Q: The target is a bacteriocin immunity protein from Weissella.

Target sequence: MFFNKQRRIDRLERAQVLDAVMGLQQVLNEADVINELLLVAQRVATRMERGEDARRWANRLVAYIDFSVFNRTFTLPDGAAPYVAQLREIGKLAGVNGAYRTDYGSAAQF

Starting minibinder: MKEDIEKTEKLLREIEVMLEKGDPELNPIIREKLEEIKPLLSGFPEGVQNSFSVLAVQIIMYIGSEHDEELLQIVKYAINHFIKFLKSQ

Computed backbone of the complex, before any changes:
Amino acid sequence: MFFNKQRRIDRLERAQVLDAVMGLQQVLNEADVINELLLVAQRVATRMERGEDARRWANRLVAYIDFSVFNRTFTLPDGAAPYVAQLREIGKLAGVNGAYRTDYGSAAQF
Amino acid sequence: MKEDIEKTEKLLREIEVMLEKGDPELNPIIREKLEEIKPLLSGFPEGVQNSFSVLAVQIIMYIGSEHDEELLQIVKYAINHFIKFLKSQ
């Protein structure tokens, strides 16, 4: 007998990350922002569809966005804020697993 | 350059105190202080600037998280490590 509550939570979190990255992509496309973030967001969406860990990939994506905004002078369109916030809420549940990384700005991690 | 190191250390110590308080209302102030540090380091080698960028993201991710004591200690260690690195320049 499987523990369905954890599987349901995992599926819900993957769906939430998928919704957030799709919303982020839509906002970037509408603002005619074509950059590395569009590619990274698509790769995260693919990982959610494959059943990978929502908390881990949301955490990595938020760190990538934070690094890119802090260091690269590009700004996100205003409409991106709620989707980034949604990713951050899920990503914070990854705990210490992201705390020791130094490759935040690398698209290759995705 | 020594003056920039001292200003950077002062700002990072102020950030450390605010992180220990764990008050979300301080988060915008913490972000402002991180932005104040960035130009102070512009005259330093790329390695110093990259190290600060890593530290800044660690702080930003911490203030957006649930304030776990283990995560706080990791960030405090990172602050002190960077200050030591900066002073060795």

A: Every structure and outcome here is a prediction, not an experimental measurement.

Q: In the first trial, could mutating the binder's threonine 8 to serine and glutamate 35 to aspartate weaken the predicted interaction?

A: Yes, it likely does, so the starting design remains the current lead. Glu35 rests against the target's Phe70, which the shorter aspartate hardly reaches. That may explain the loss, though it is not tested apart from position 8, where neither residue makes lasting contact.

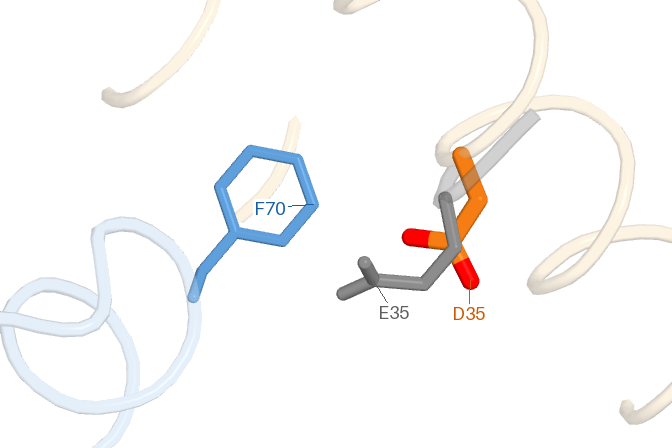
Glutamate 35 to aspartate beside the target's Phe70, with the old side chain gray, the new one orange and target residues blue. The close-ups each come from a single predicted structure, whose polar contacts are dashed; the text follows the consensus of the predictions, so the two can differ.

Q: Give me a call on glycine 64 to alanine with isoleucine 74 to leucine: keep, cut, or indifferent?

A: Indifferent; predicted binding is flat, and neither is kept. The added methyl at 64 meets the target's Arg88, while Leu74 trades the target's Ala99 for Val96 and retains Tyr100.

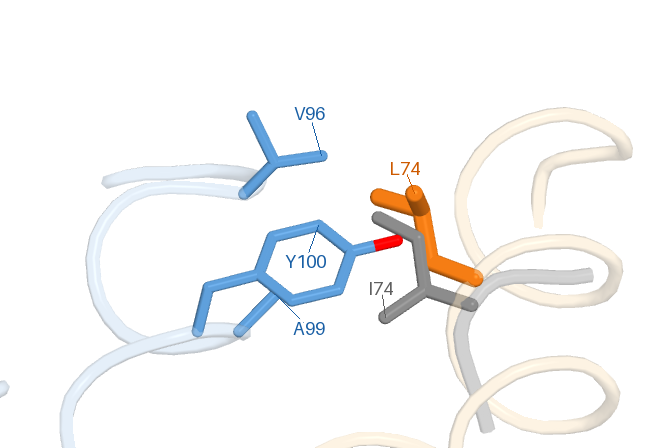
Isoleucine 74 to leucine, with the target's Val96, Ala99 and Tyr100.

Q: Is the variant with lysine 38 to threonine plus valine 57 to leucine predicted to bind more weakly than the current lead, or more strongly?

A: Much more weakly, most likely. Lys38 lies against the target's Phe70 and hydrogen-bonds to its backbone, while Val57 fits against the target's Phe67 and Tyr104. The variant cannot be placed reliably. Threonine may be too short, leucine too bulky, or both.

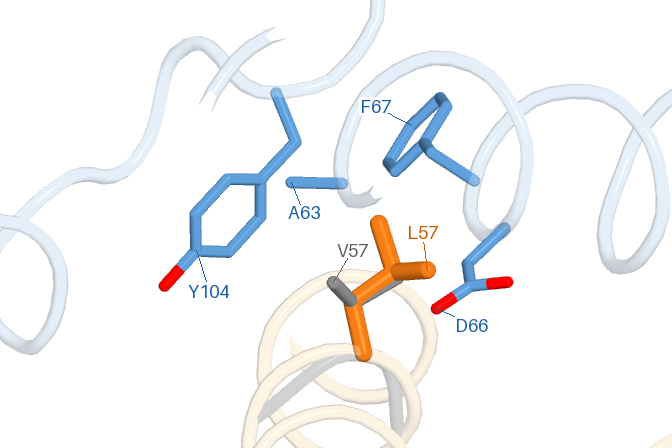
Valine 57 to leucine, overlaid on the earlier pose near the target's Phe67 and Tyr104.

Q: Could asparagine 50 to tyrosine and glutamate 66 to threonine weaken the modelled interaction?

A: Unlikely; they should strengthen it, and this becomes the current lead. Asn50, on helix 3, has no stable partner, whereas tyrosine reaches the target's Phe67 and hydrogen-bonds to the backbone of its Thr102. Loop position 66 only grazes the target's Lys92 either way. The binder's Arg31 also loses a like-charge encounter with the target's Arg88, so several effects may contribute.

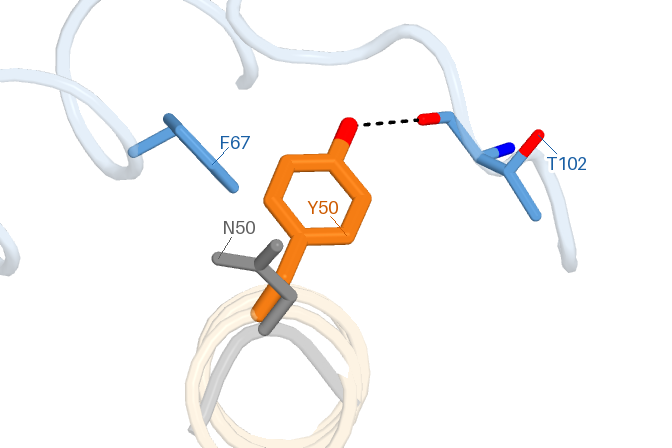
Asparagine 50 to tyrosine, with the target's Phe67 and Thr102.

Q: What is the call on methionine 61 to lysine?

A: Cut; predicted binding worsens. Both side chains touch the target's Val62 and Ala63, a nonpolar patch that probably suits a charge poorly. Elsewhere the binder gains contacts with the target's Asp66 and Glu89 but loses some with its Tyr100 and Tyr104.

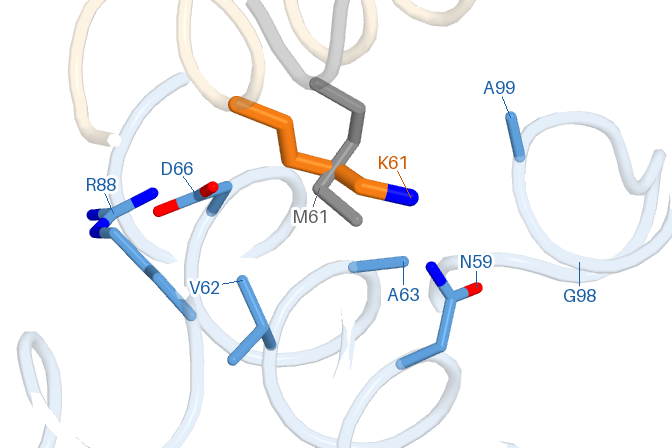
Methionine 61 to lysine, near the target's Val62, Ala63 and Arg88.

Q: Would isoleucine 60 to arginine make predicted binding weaker or stronger?

A: Far weaker, most likely. Ile60, on helix 3, sits against the target's Asp66. Arginine might seem a natural partner for that acid, but no dependable bound arrangement emerges. Perhaps the long, charged side chain does not fit.

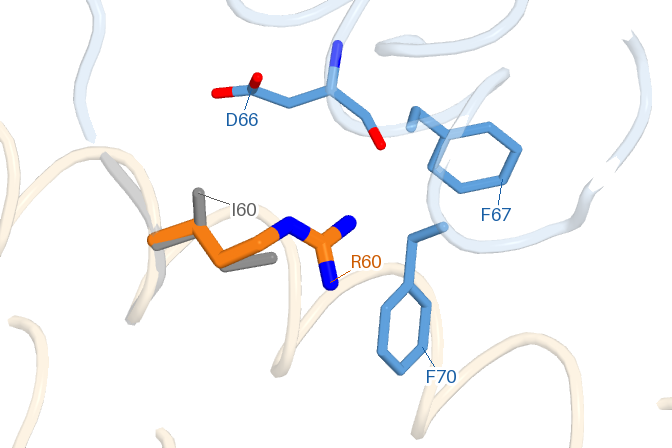
Isoleucine 60 to arginine, overlaid on the earlier pose by the target's Asp66, Phe67 and Phe70.

Q: Could histidine 81 to tyrosine weaken the computed interaction?

A: Unlikely; it should stay similar, so the current lead stands. Neither ring at this helix 4 position engages the target consistently.

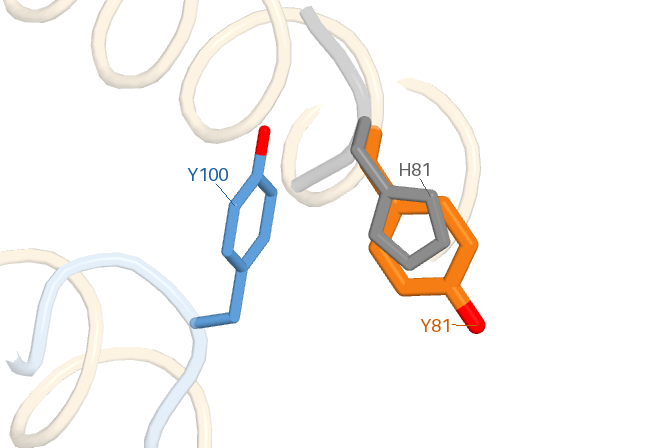
Histidine 81 to tyrosine, with the target's Tyr100.

Q: Keep or cut tyrosine 50 to phenylalanine with threonine 66 to glutamate?

A: Cut; modelled binding worsens. Phenylalanine still meets the target's Phe67 but lacks the hydroxyl that bonds to its Thr102 backbone. Position 66 still just brushes the target's Lys92, and the binder's Arg31 again nears the target's Arg88. The missing hydrogen bond is a plausible cause, though this trial does not isolate it.

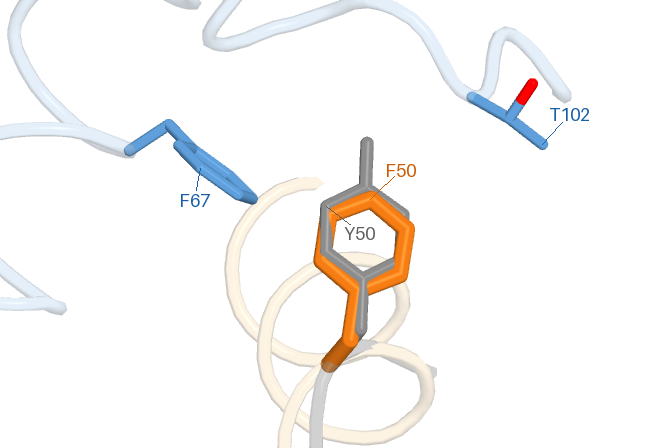
Tyrosine 50 to phenylalanine, with the target's Phe67 and Thr102.

Q: Is the leucine 71 to tyrosine variant expected to bind more weakly or more strongly?

A: More strongly, most likely, and the mutation joins the current lead. From helix 4, leucine contacts the target's Val96, while tyrosine spans both Val96 and Ala99. The broader ring presumably covers more of this nonpolar loop surface.

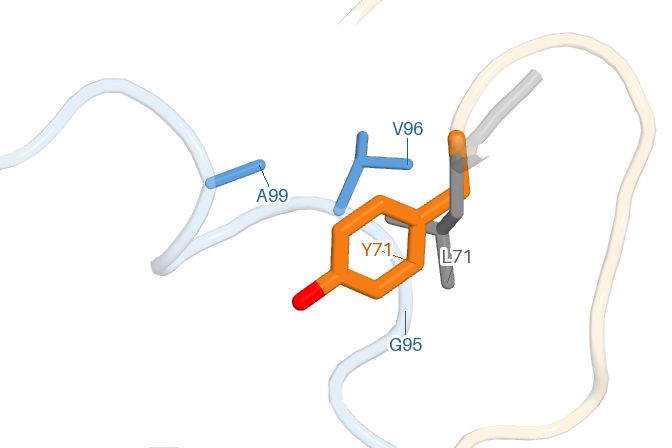
Leucine 71 to tyrosine, with the target's Gly95, Val96 and Ala99.

Q: Could isoleucine 60 to alanine weaken the predicted interaction?

A: Yes, it likely weakens it greatly. Alanine scarcely reaches the target's Asp66, and the binder's Leu34 loses contact with the target's Phe70. Bulk at 60 seems to fill space and support the neighboring packing.

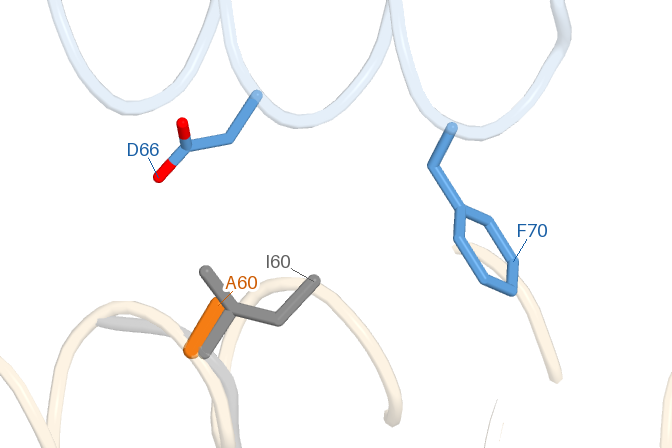
Isoleucine 60 to alanine, with the target's Asp66 and Phe70.

Q: What is the call on tyrosine 50 to glutamine with glutamine 58 to leucine?

A: Cut; predicted binding drops sharply. Gln50 loses the bond to the target's Thr102 and most contact with its Phe67. Leu58 gives up the target's Tyr104 and a bond to its Ala99 backbone, leaning on Ala99 and Tyr100 instead. The binder's Val54, Tyr77 and Ala78 also gather on the target's Tyr100, apparently without making up the loss.

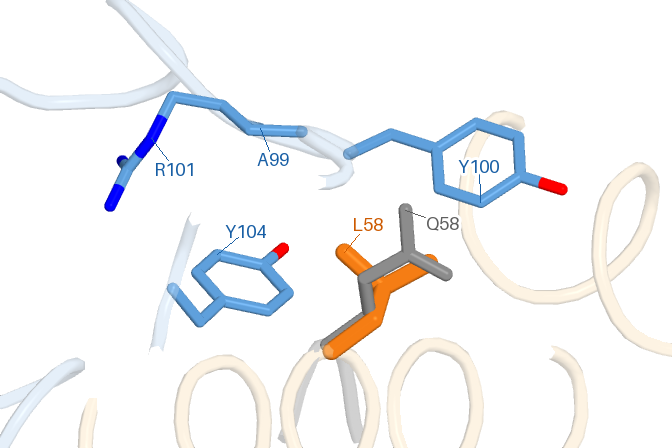
Glutamine 58 to leucine, with the target's Ala99, Tyr100 and Tyr104.

Q: Would lysine 38 to phenylalanine plus isoleucine 74 to leucine make modelled binding weaker or stronger?

A: Much weaker, most likely. Phe38 touches the target's Phe70, Asn71 and Arg72 and removes a positive charge near that arginine, but cannot hydrogen-bond to the Phe70 backbone. Leu74 keeps the target's Tyr100 while losing Val96 and Ala99. The binder's Ile60 and Met61 lose their packing too, suggesting a wider disturbance.

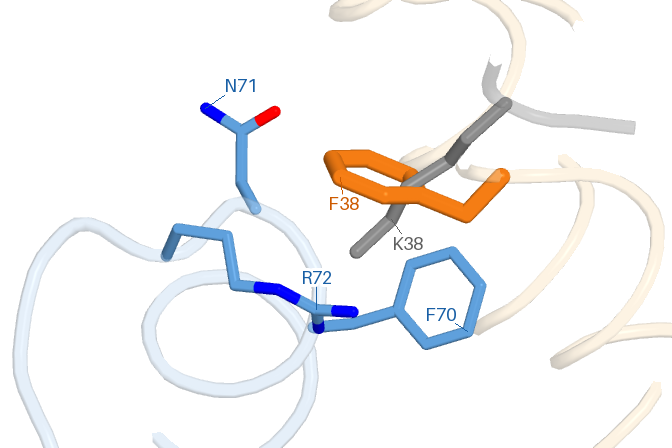
Lysine 38 to phenylalanine, with the target's Phe70, Asn71 and Arg72.

Q: Could tyrosine 62 to glutamine and histidine 67 to proline weaken the computed interaction?

A: Unlikely; they should strengthen it, and both enter the current lead. Neither position contacts the target steadily before or after, so any effect seems indirect, perhaps through proline stiffening the loop. The binder's Tyr50 gains hydrogen bonds to the target's backbone at Arg101 and Asp103, while the binder's Gln58 loosens from the target's Ala99 and Tyr104.

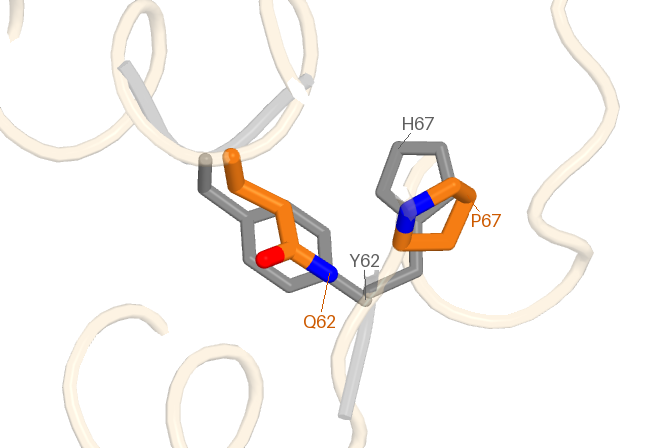
Histidine 67 to proline and tyrosine 62 to glutamine, with the old binder overlaid on the new pose.

Q: Keep or cut valine 54 to leucine with glutamine 58 to methionine?

A: Cut; binding is expected to worsen. Leu54 keeps the target's Tyr104 and adds Phe67, but the binder's Tyr50 loses its packing against that same tyrosine, possibly through crowding. Met58, like the glutamine, only skims the target.

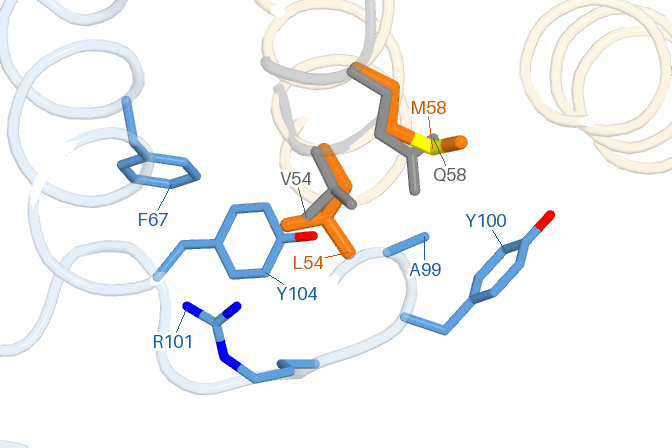
Valine 54 to leucine and glutamine 58 to methionine, near the target's Phe67, Ala99 and Tyr104.

Q: With phenylalanine 52 to tyrosine plus isoleucine 60 to phenylalanine, is predicted binding weaker or stronger?

A: Probably neither; it is expected to be roughly equal, so the current lead stays. Either ring at 52 rests on the target's Phe70. Phe60 holds the target's Asp66 and reaches Phe70 too, suggesting that another large hydrophobic residue can serve here.

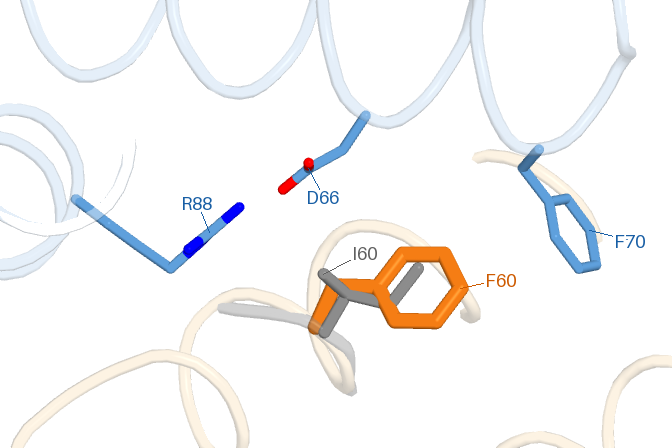
Isoleucine 60 to phenylalanine, with the target's Asp66, Phe70 and Arg88.

Q: Could methionine 61 to aspartate and serine 65 to asparagine weaken the modelled interaction?

A: Yes, they likely do. Met61 now nestles among the target's Val62, Arg88 and Lys92. Aspartate exchanges that packing for a salt bridge to Arg88 and sits near the target's Asp66, which may repel it. Asn65 touches the target's Arg88 and Lys92 but loses serine's hydrogen bond to the lysine.

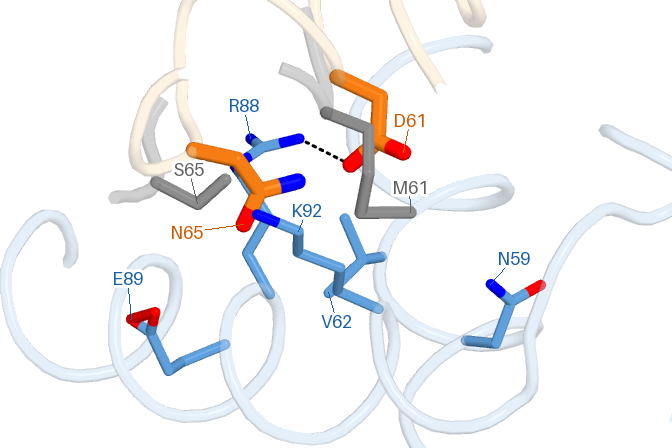
Methionine 61 to aspartate and serine 65 to asparagine, near the target's Val62, Arg88 and Lys92.

Q: And the call on methionine 61 to glutamate alone?

A: Cut; computed binding worsens. Glutamate retains the target's Val62 and Arg88, but loses its Lys92 and brings a negative charge near its Asp66. Matching methionine's length appears insufficient.

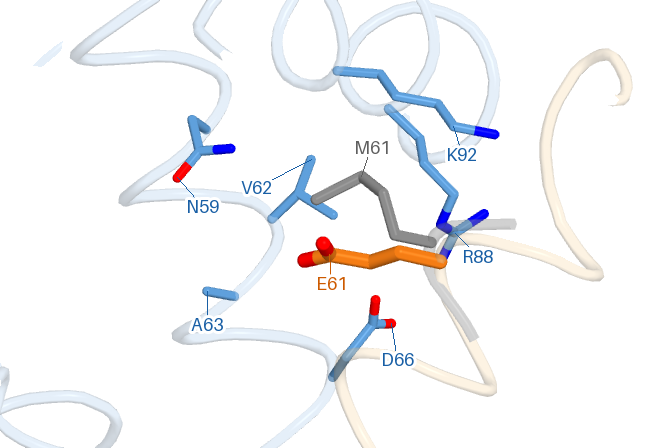
Methionine 61 to glutamate, near the target's Val62, Asp66, Arg88 and Lys92.

Q: Would glutamate 35 to lysine plus methionine 61 to glutamine make predicted binding weaker or stronger?

A: Far weaker, most likely. Glu35 now forms a salt bridge with the target's Arg72, whereas lysine finds no lasting partner. Gln61 keeps the target's Val62 and Arg88 but loses Lys92. The charge reversal, the added polarity at 61, or both could be responsible.

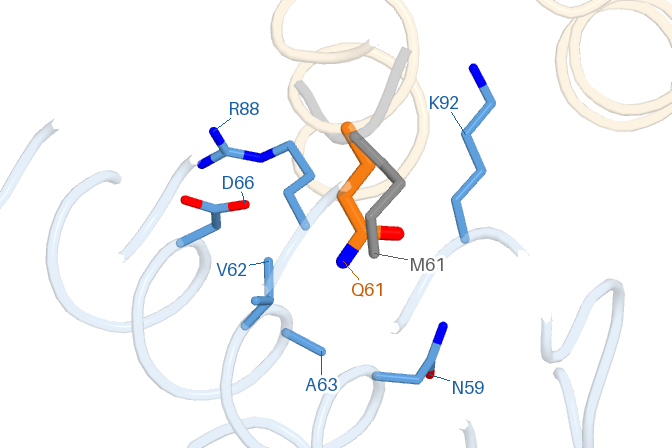
Methionine 61 to glutamine, near the target's Val62, Arg88 and Lys92.

Q: Which design comes out best overall?

A: The one combining asparagine 50 to tyrosine, tyrosine 62 to glutamine, glutamate 66 to threonine, histidine 67 to proline and leucine 71 to tyrosine. It is predicted to bind far better than the start, with a confidently modelled interface.

Final sequence: MKEDIEKTEKLLREIEVMLEKGDPELNPIIREKLEEIKPLLSGFPEGVQYSFSVLAVQIIMQIGSTPDEEYLQIVKYAINHFIKFLKSQ

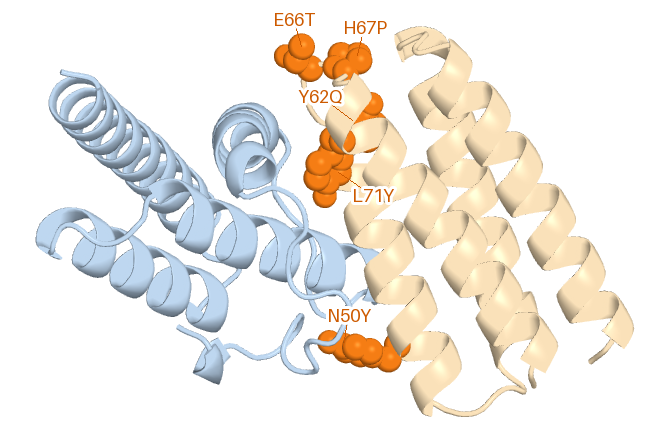
The final complex, with the target pale blue, the binder pale orange and the mutated side chains as orange spheres.

Q: What does this target want from a binder?

A: The predictions favor an interface built on the binder's helix 3. Tyrosine at 50 offers a ring to the target's Phe67 and hydrogen bonds to its loop backbone from Arg101 to Tyr104. Position 60 suits a large hydrophobic residue against the target's Asp66, and 61 suits methionine. Compact valines remain at 54 and 57, where leucine fares worse, though only in paired mutations.

On one flank, the binder's Leu34, Lys38, Phe52 and Ala56 surround the target's Phe70, with the lysine bonding to its backbone, and the binder's Glu35 pairs with the target's Arg72. On the other, the binder's small polar Ser65 and Thr66 bond to the target's Lys92 and Glu89, and tyrosine is favored at 71, ending up against that lysine.

The predictions discourage alanine or arginine at 60 and either charge at 61. Less directly, they argue against giving up the tyrosine hydroxyl at 50, the lysine at 38 or the glutamate at 35, even when new contacts appear in exchange.